Interviewer: Near the end of the target chain sits an aspartate, an acid in a strand beside a methionine and a proline. What surrounds it, and what are the starting sequences? The target is a DUF6265 domain-containing protein from a Flavobacteriales bacterium, and this is its chain: MWHRWHLAFVISIACSSTDRSGRDPAADHRPTGTPVNVTDLFGQWVDHQDNGRTQVHEHWSRSADGTPSGLGFVLSGQDTIHIEHIALLTVRDTLHYAVSIGRHGGQATLFKLVHDRDSLVFTNPTHDMPQRIVYVPQGPEAWHVIVSGTQQGHRAEDHYHFERVRQEDQTP
The binder is a 70-residue minibinder, and this is the starting template: MKLKKILGLGIIINYKEFEEKLKELKKYYPNYKLEKIKGPSIPKKIYLDNGDTIKFYRYKISYVPVLIKK

Modelled complex:
């Protein structure tokens, strides 16, 4: 539980009782739901797929310049078969999910944050596939990630069920 | 294994790149067959001349090929 009690002292919501002049429900500026904090991503996460034959990993931390950054990689057996680099960048005052695959100078594909209550929703409607990436916290130890879009009229949706990796003792 | 070289470990991010990779694949597997799908999109499988199969897993922005030996 993060403490926002200082923000409660700054918010002058008590003055809003005088703001009932013709306000419709859509004018209510108090977002519903629980804010999702990107710092909750920090850690090492794994999704064991295909009865353990495939493992999807995401390792999140701050890079040297303070940027929240992720390394996504896929194992098939013992082999690393794919790596994606992820950064959460602010572009024109809006958080973006920047994904690159480490070629040709690391050009990134940007997905704009469009929703941050109960889940983080990142979109890029002009990208070939996907157009939508969603991170849904499942308590402090898990994330449900949903990657979806339409390519040439074919809809696809992929689900990742990440659980926090713990340092476990190896027992002979 | 020539497949890793042909597919570049399968970092395919759009249909145009897939088509370019198929040109290289044909030099080594001239009779490969694509799994039939609706419309021009990246298939889940490519069946190779020697009975092996390339299976694509989608991960975030990428299509990741895995070779399944017969």
């Amino acid at each position: 539980m993060w403490h926002r009690w200082h923000l409660a002292f700054v918010i002058s919501i008590a003055c809003s009782s005088t703001d009932r002049s013709g306000r419709d429900p859509a004018a209510d500026h108090r977002p519903t739901g629980t804010p999702v904090n990107v710092t909750d991503l920090f850690g090492q996460w794994v999704d064991h797929q295909d009865n353990g034959r495939t493992q999807v990993h995401e390792h999140w931390s701050r890079s040297a310049d303070g940027t929240p950054s992720g390394l996504g990689f896929v194992l098939s057996g013992q082999d690393t078969i794919h790596i994606e680099h992820i950064a959460l960048l602010t572009v024109r005052d809006t958080l973006h999910y920047a994904v690159s695959i480490g070629r040709h100078g690391g050009q990134a594909t940007l997905f704009k944050l469009v929703h941050d209550r109960d889940s983080l929703v990142f979109t890029n409607p002009t990208h070939d596939m996907p157009q939508r990436i969603v991170y849904v916290p499942q308590g402090p130890e898990a994330w449900h990630v949903i990657v979806s879009g339409t390519q040439q009229g074919h809809r696809a949706e992929d689900h990742y069920h990440f659980e926090r990796v713990r340092q476990e003792d190896q027992t002979p | 294994m020539k497949l890793k070289k042909i597919l570049g470990l399968g970092i395919i991010i759009n249909y145009k790149e897939f088509e370019e990779k198929l040109k290289e694949l044909k030099k080594y597997y001239p009779n490969y067959k694509l799994e039939k799908i609706k419309g021009p999109s990246i298939p889940k499988k490519i069946y190779l001349d020697n009975g092996d199969t390339i299976k694509f897993y989608r991960y975030k922005i990428s299509y990741v090929p895995v070779l399944i030996k017969k």

Designer: That aspartate is target D158. The binder's R58, on its third strand, forms a salt bridge with it and also lies against target M129. Further along, binder Y59 and S62 meet target H82 and E84, while I61 reaches the nonpolar V99, I101 and F111. The poses and binding changes we discuss are a computational model's predictions, not observations.

Interviewer: The first candidate pairs P40L with S62I. What do the old residues do?

Designer: In the binder's loop, P40 rests on target Q152. S62, on strand 4, hydrogen-bonds to target H82 and E84. The pair is predicted to be strongly deleterious, so the template stays. The model gives no trustworthy placement, so new contacts can't be read. One inference is that isoleucine cannot replace serine's polar contacts, but the two edits are not separated.

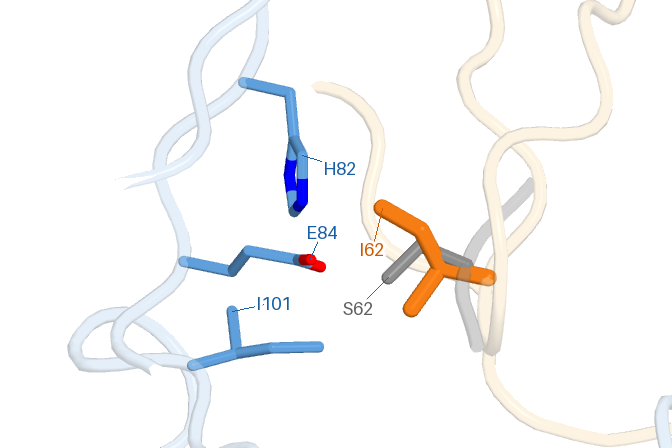
Close-up of S62I, with the old side chain in gray, the new one in orange and target residues H82, E84 and I101 in blue. Throughout, dashed lines are the polar contacts of just the one model drawn; the discussion ignores those that don't recur across predictions.

Interviewer: What about P40W alone, at the loop position resting on target Q152?

Designer: It is computed to be neutral, and the template is unchanged. W40 only grazes target Q151, so the large aromatic ring probably finds too little surface here to matter. Nearby, K60 gains a salt bridge with target E84, while E17 loses one with target R103.

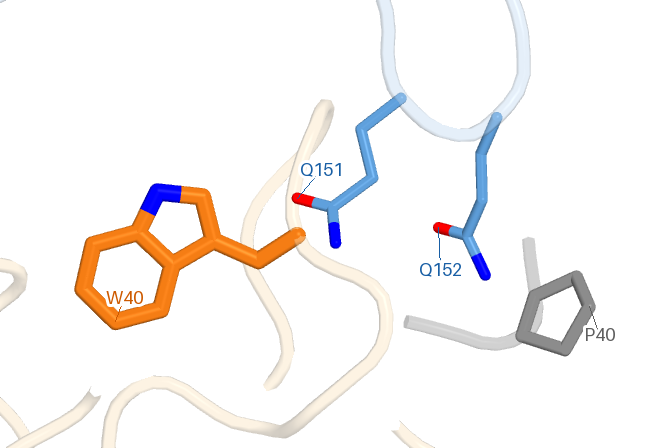
Close-up of P40W near target residues Q151 and Q152, with the old binder laid onto the new pose.

Interviewer: Next is R58Y, which removes the arginine beside D158.

Designer: R58 has the salt bridge with target D158, contact with target M129, and a backbone hydrogen bond to target Y160. In silico, the candidate performs level with the template, which stays. Y58 keeps everything but the salt bridge, and binder K44 now forms one with D158. That replacement charge pairing may be why little changes.

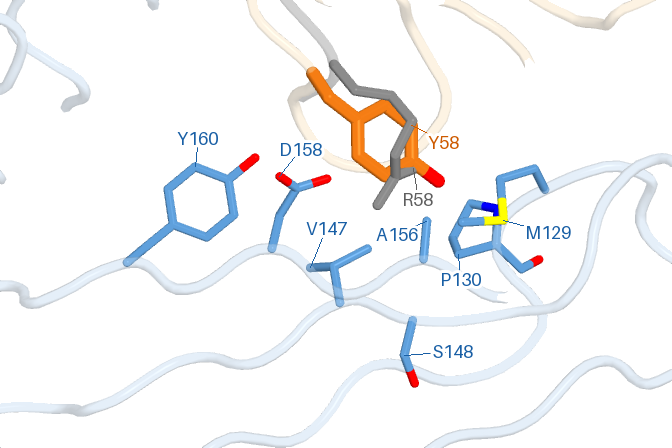
Close-up of R58Y with target residues M129, P130, V147, S148, A156, D158 and Y160.

Interviewer: One residue along the strand, the edit is Y59N. What does the tyrosine cover?

Designer: Quite a lot: target V56, G72, V74, H82, E84 and Y160. Even so, predicted affinity is essentially unchanged, and the template is kept. N59 touches only E84 and hydrogen-bonds to the backbone of G72. The new polar contact may partly offset the lost aromatic surface.

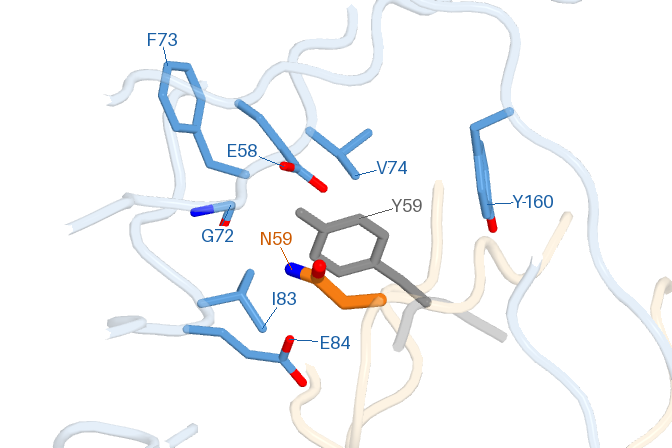
Close-up of Y59N with target residues E58, G72, F73, V74, I83, E84 and Y160.

Interviewer: The next candidate puts an acid at the same position, Y59D, together with I61Q.

Designer: Y59 has the broad contacts just described. I61 sits against target V99, I101, F111 and P130, with a backbone hydrogen bond to E84. Predicted affinity decreases sharply, and the template stands. Again there is no reliable pose to inspect. An acid near target E84 and a polar side chain in a greasy patch are both plausible problems, but the candidate cannot say which dominates.

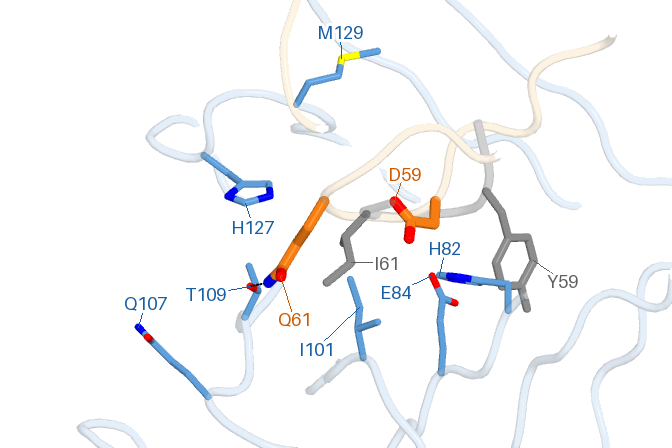
Close-up of Y59D and I61Q with target residues H82, E84, I101, Q107, T109, H127 and M129.

Interviewer: Back to position 58, where R58L swaps the charged side chain for a nonpolar one.

Designer: The arginine's salt bridge with target D158 goes. This candidate outperforms the template in silico and replaces it. L58 rests on target M129, P130, V147 and D158, with backbone hydrogen bonds to D158 and Y160. K44 supplies a salt bridge to D158. Leucine probably suits the nonpolar surface better, with lysine nearby to answer the acid.

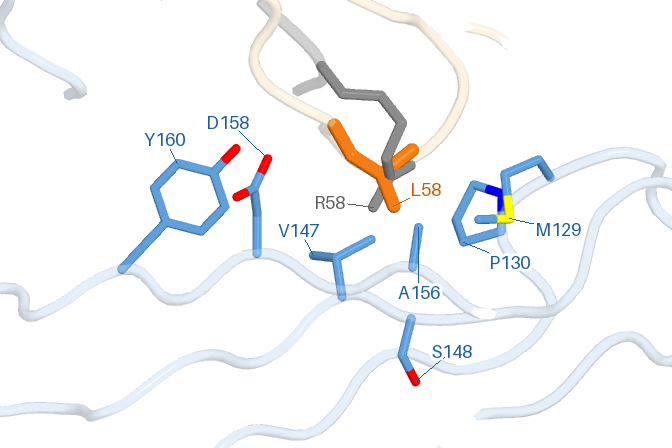
Close-up of R58L with target residues M129, P130, V147, S148, A156, D158 and Y160.

Interviewer: Then L58R restores the arginine, this time alongside K44Y.

Designer: In the new template, L58 covers that nonpolar patch, and K44 pairs with target D158 and hydrogen-bonds to the backbone of E157. The double edit is predicted to be strongly deleterious, so it is dropped. R58 recovers its salt bridge with D158 but loses P130 and V147, while Y44 has no lasting contact. Losing both nonpolar cover and the lysine's charge may hurt, though their shares are unknown.

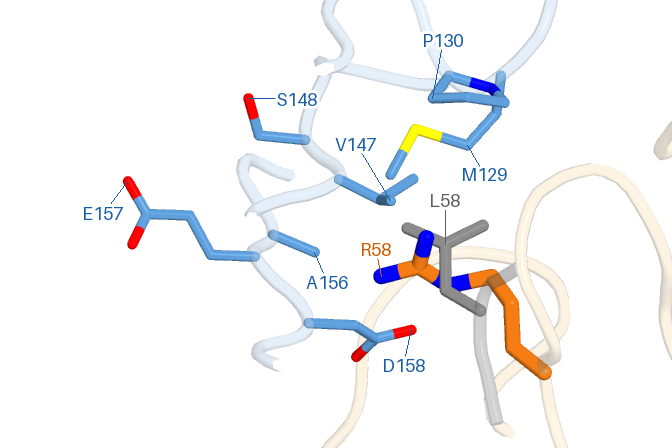
Close-up of L58R with target residues M129, P130, V147, S148, A156, E157 and D158.

Interviewer: With L58 kept, the next edit is Y59L.

Designer: In this template Y59 touches target V56, G72, E84 and Y160 and hydrogen-bonds to E58. The edit is predicted to be beneficial, and the candidate becomes the template. L59 contacts only V74 and E84, so the contact list does not explain the gain. A smaller, nonpolar side chain may simply fit better here.

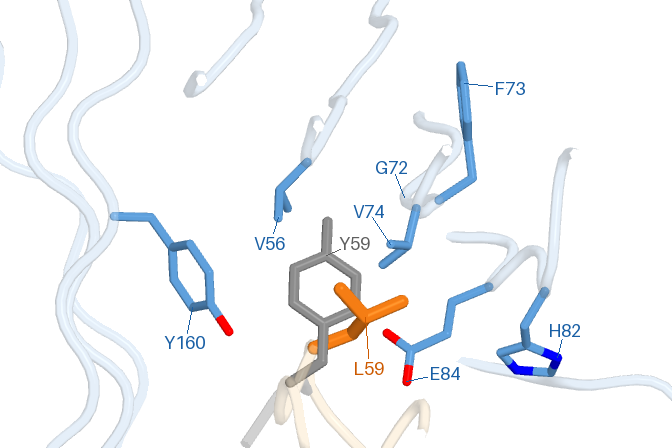
Close-up of Y59L with target residues V56, G72, F73, V74, H82, E84 and Y160.

Interviewer: Now a loop edit, I42R. What is the isoleucine's role?

Designer: I42 lies against target Q151 and makes a backbone hydrogen bond to it. The arginine is computed to be highly unfavorable, and the template remains. R42 makes only glancing contact with target M129, Q151, R155, A156 and D158, and the backbone bond is gone. The long, charged side chain probably disturbs this stretch of loop.

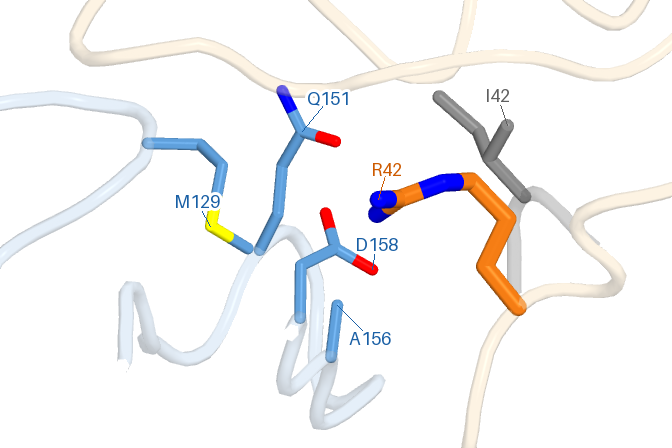
Close-up of I42R near target residues M129, Q151, A156 and D158, with the old binder laid onto the new pose.

Interviewer: The next candidate combines Y15E with L59F, bringing back an aromatic ring at 59.

Designer: Y15, in a loop, touches target Q151 and Q152 and has a backbone hydrogen bond to D128. L59 touches V74 and E84. The pair underperforms in silico, and the template is retained. F59 gains contact with target V56, H82 and Y160, while E15 keeps only a hydrogen bond to Q152. Losing the tyrosine's aromatic surface could outweigh the extra contacts at 59, but the edits are not isolated.

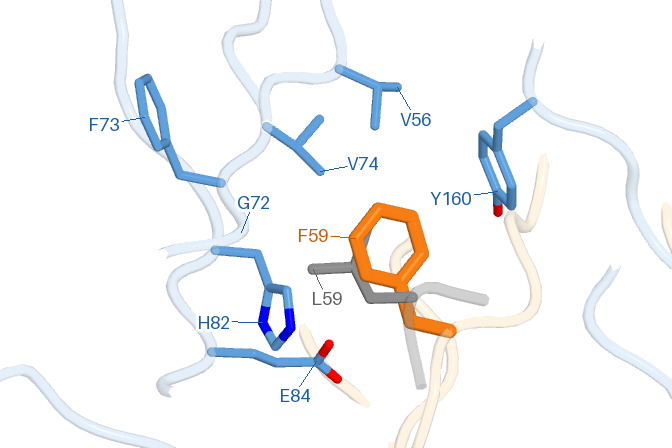
Close-up of L59F with target residues V56, G72, F73, V74, H82, E84 and Y160.

Interviewer: I61G is tested alone. What would glycine remove?

Designer: It would remove the side chain that touches target V99, S100, I101, T109, F111 and H127. Predicted affinity decreases, and the template holds its place. G61 keeps only the backbone hydrogen bond to E84. The likely cost is the lost nonpolar contact.

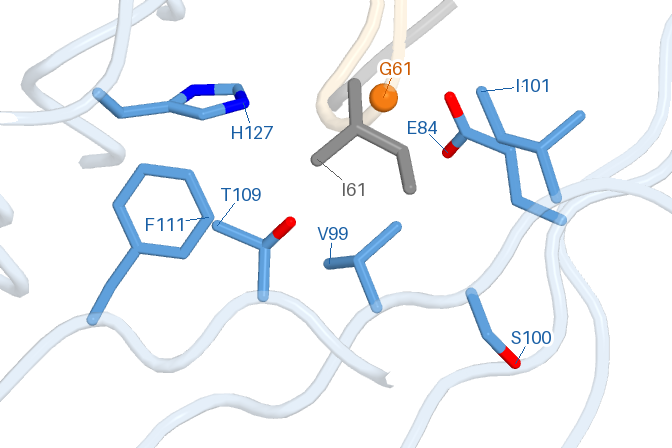
Close-up of I61G with target residues E84, V99, S100, I101, T109, F111 and H127.

Interviewer: Two small residues come next, N14S and S62G.

Designer: N14 rests on target D128, and S62 hydrogen-bonds to H82 and E84. Despite what they stand to lose, the pair is computed to be favorable and is carried forward as the template. S14 has no lasting contact, and G62 only skims M129 and P130. These contacts do not explain the gain, nor can it be assigned to either edit.

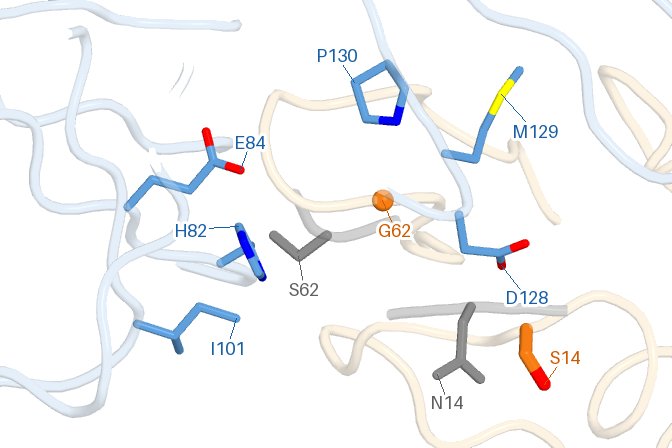
Close-up of S62G and N14S with target residues H82, E84, I101, D128, M129 and P130.

Interviewer: The next candidate places an acid at 58, L58E, with K44R.

Designer: L58 covers target M129, P130, V147, E157 and D158, and K44 has its salt bridge with D158. The candidate underperforms the template by a wide margin in silico and is set aside. R44 keeps the salt bridge, but E58 brings a like charge close to D158 and loses the nonpolar neighbors. Repulsion between the acids is a plausible cause.

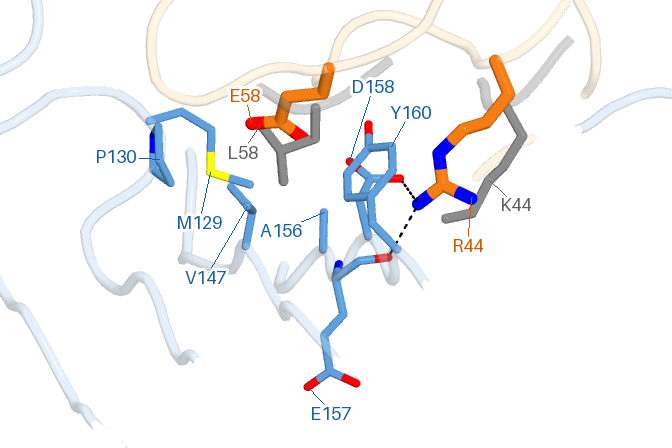
Close-up of L58E and K44R with target residues M129, P130, V147, A156, E157, D158 and Y160.

Interviewer: P40W returns on this newer template, now with I11E.

Designer: P40 now touches target H154, and I11 touches nothing steadily. The pair is predicted to be beneficial and becomes the template. W40 lies against target A156 and D158 and hydrogen-bonds to the backbone of E157, while E11 stays free of the target. The tryptophan's broad surface may help in this setting, but I11E shares the candidate.

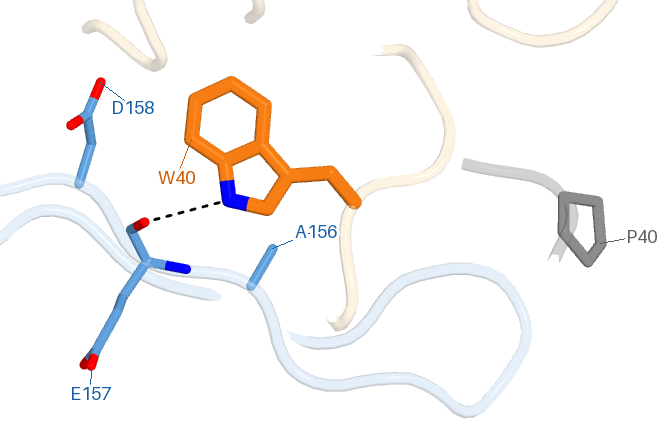
Close-up of P40W near target residues A156, E157 and D158, with the old binder laid onto the new pose.

Interviewer: Two conservative edits follow, F56L and I68L.

Designer: F56 just brushes target D158, and I68 sits against D50, R53 and T54. The change is predicted to be neutral, and the template continues. Both leucines keep their predecessors' contacts, which fits swaps between nonpolar side chains.

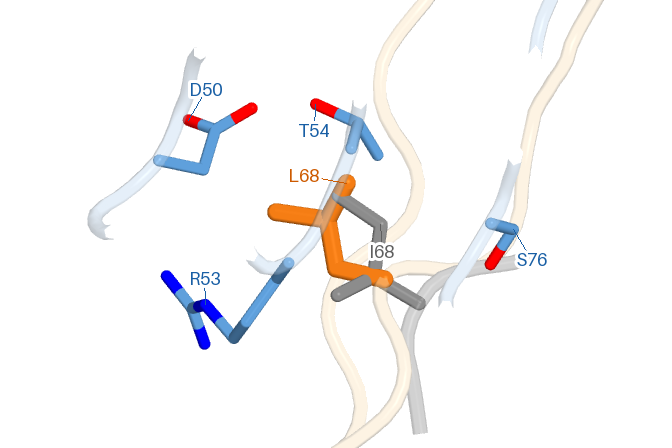
Close-up of I68L with target residues D50, R53, T54 and S76.

Interviewer: L58V keeps position 58 nonpolar but shortens it.

Designer: L58 still reaches target M129, P130, V147, E157 and D158. Valine is computed to be unfavorable, so leucine stays in the template. V58 keeps V147, D158 and the backbone hydrogen bonds, but loses M129, P130 and E157. The shorter side chain probably leaves part of the patch uncovered.

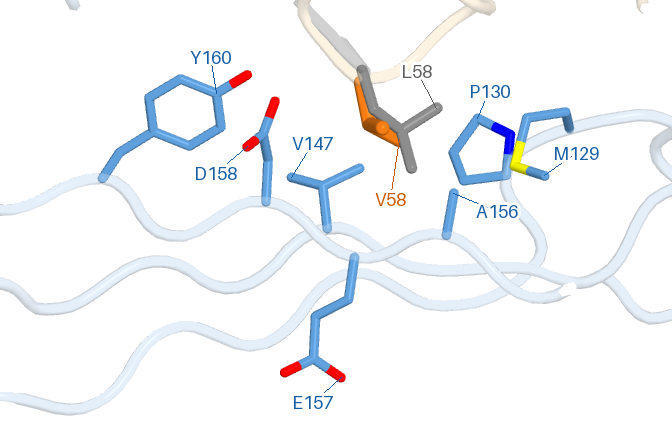
Close-up of L58V with target residues M129, P130, V147, A156, E157, D158 and Y160.

Interviewer: The last candidate is K44R with L59V.

Designer: K44 pairs with target D158, and L59 touches H82 and Y160. Predicted affinity barely moves, and the template is not replaced. R44 preserves the salt bridge, while V59 keeps H82 but loses Y160. The retained positive charge is consistent with the small effect.

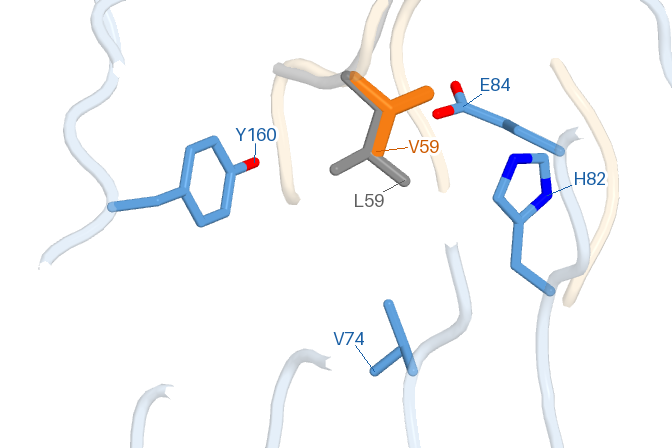
Close-up of L59V with target residues V74, H82, E84 and Y160.

Interviewer: Which design finishes as the overall best?

Designer: The candidate with I11E and P40W, which also carries R58L, Y59L, N14S and S62G. It is predicted to bind far better than the start. Its sequence is: MKLKKILGLGEIISYKEFEEKLKELKKYYPNYKLEKIKGWSIPKKIYLDNGDTIKFYLLKIGYVPVLIKK

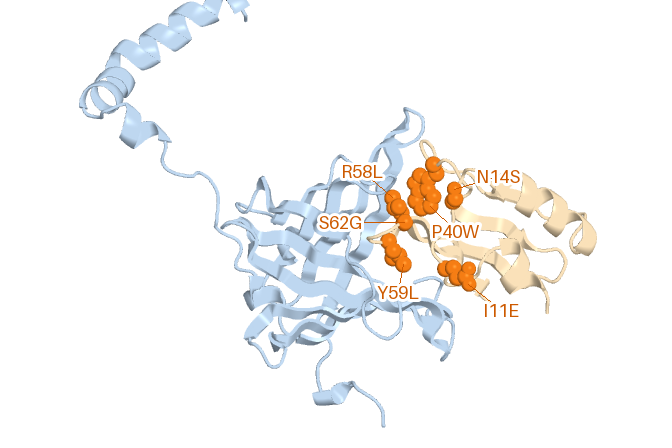
The whole final complex, with the target in pale blue, the binder in pale orange and the side chains that differ from the start as orange spheres.

Interviewer: What does this target want from a binder?

Designer: The predictions favor leucine at binder position 58, over target M129, P130 and V147. Valine is too short, and arginine and glutamate fare badly, though each was tested with a change at 44. Position 44 favors a positive charge facing D158; lysine and arginine both make that salt bridge.

At 61, keep a nonpolar side chain for target V99 and I101, since glycine alone is predicted to cost affinity. At 42, keep isoleucine and avoid arginine. Position 59 is more tolerant: leucine is favored over tyrosine, and valine looks neutral alongside K44R. Aspartate and phenylalanine appear only in losing pairs, so their own effects remain uncertain.

Tryptophan at 40 depends on context: neutral on the start, favorable later alongside I11E. Glycine at 62 is favored only together with N14S. Overall, the predictions favor nonpolar cover over the greasy patches, positive charge facing D158, and no added acid beside the target's own acids.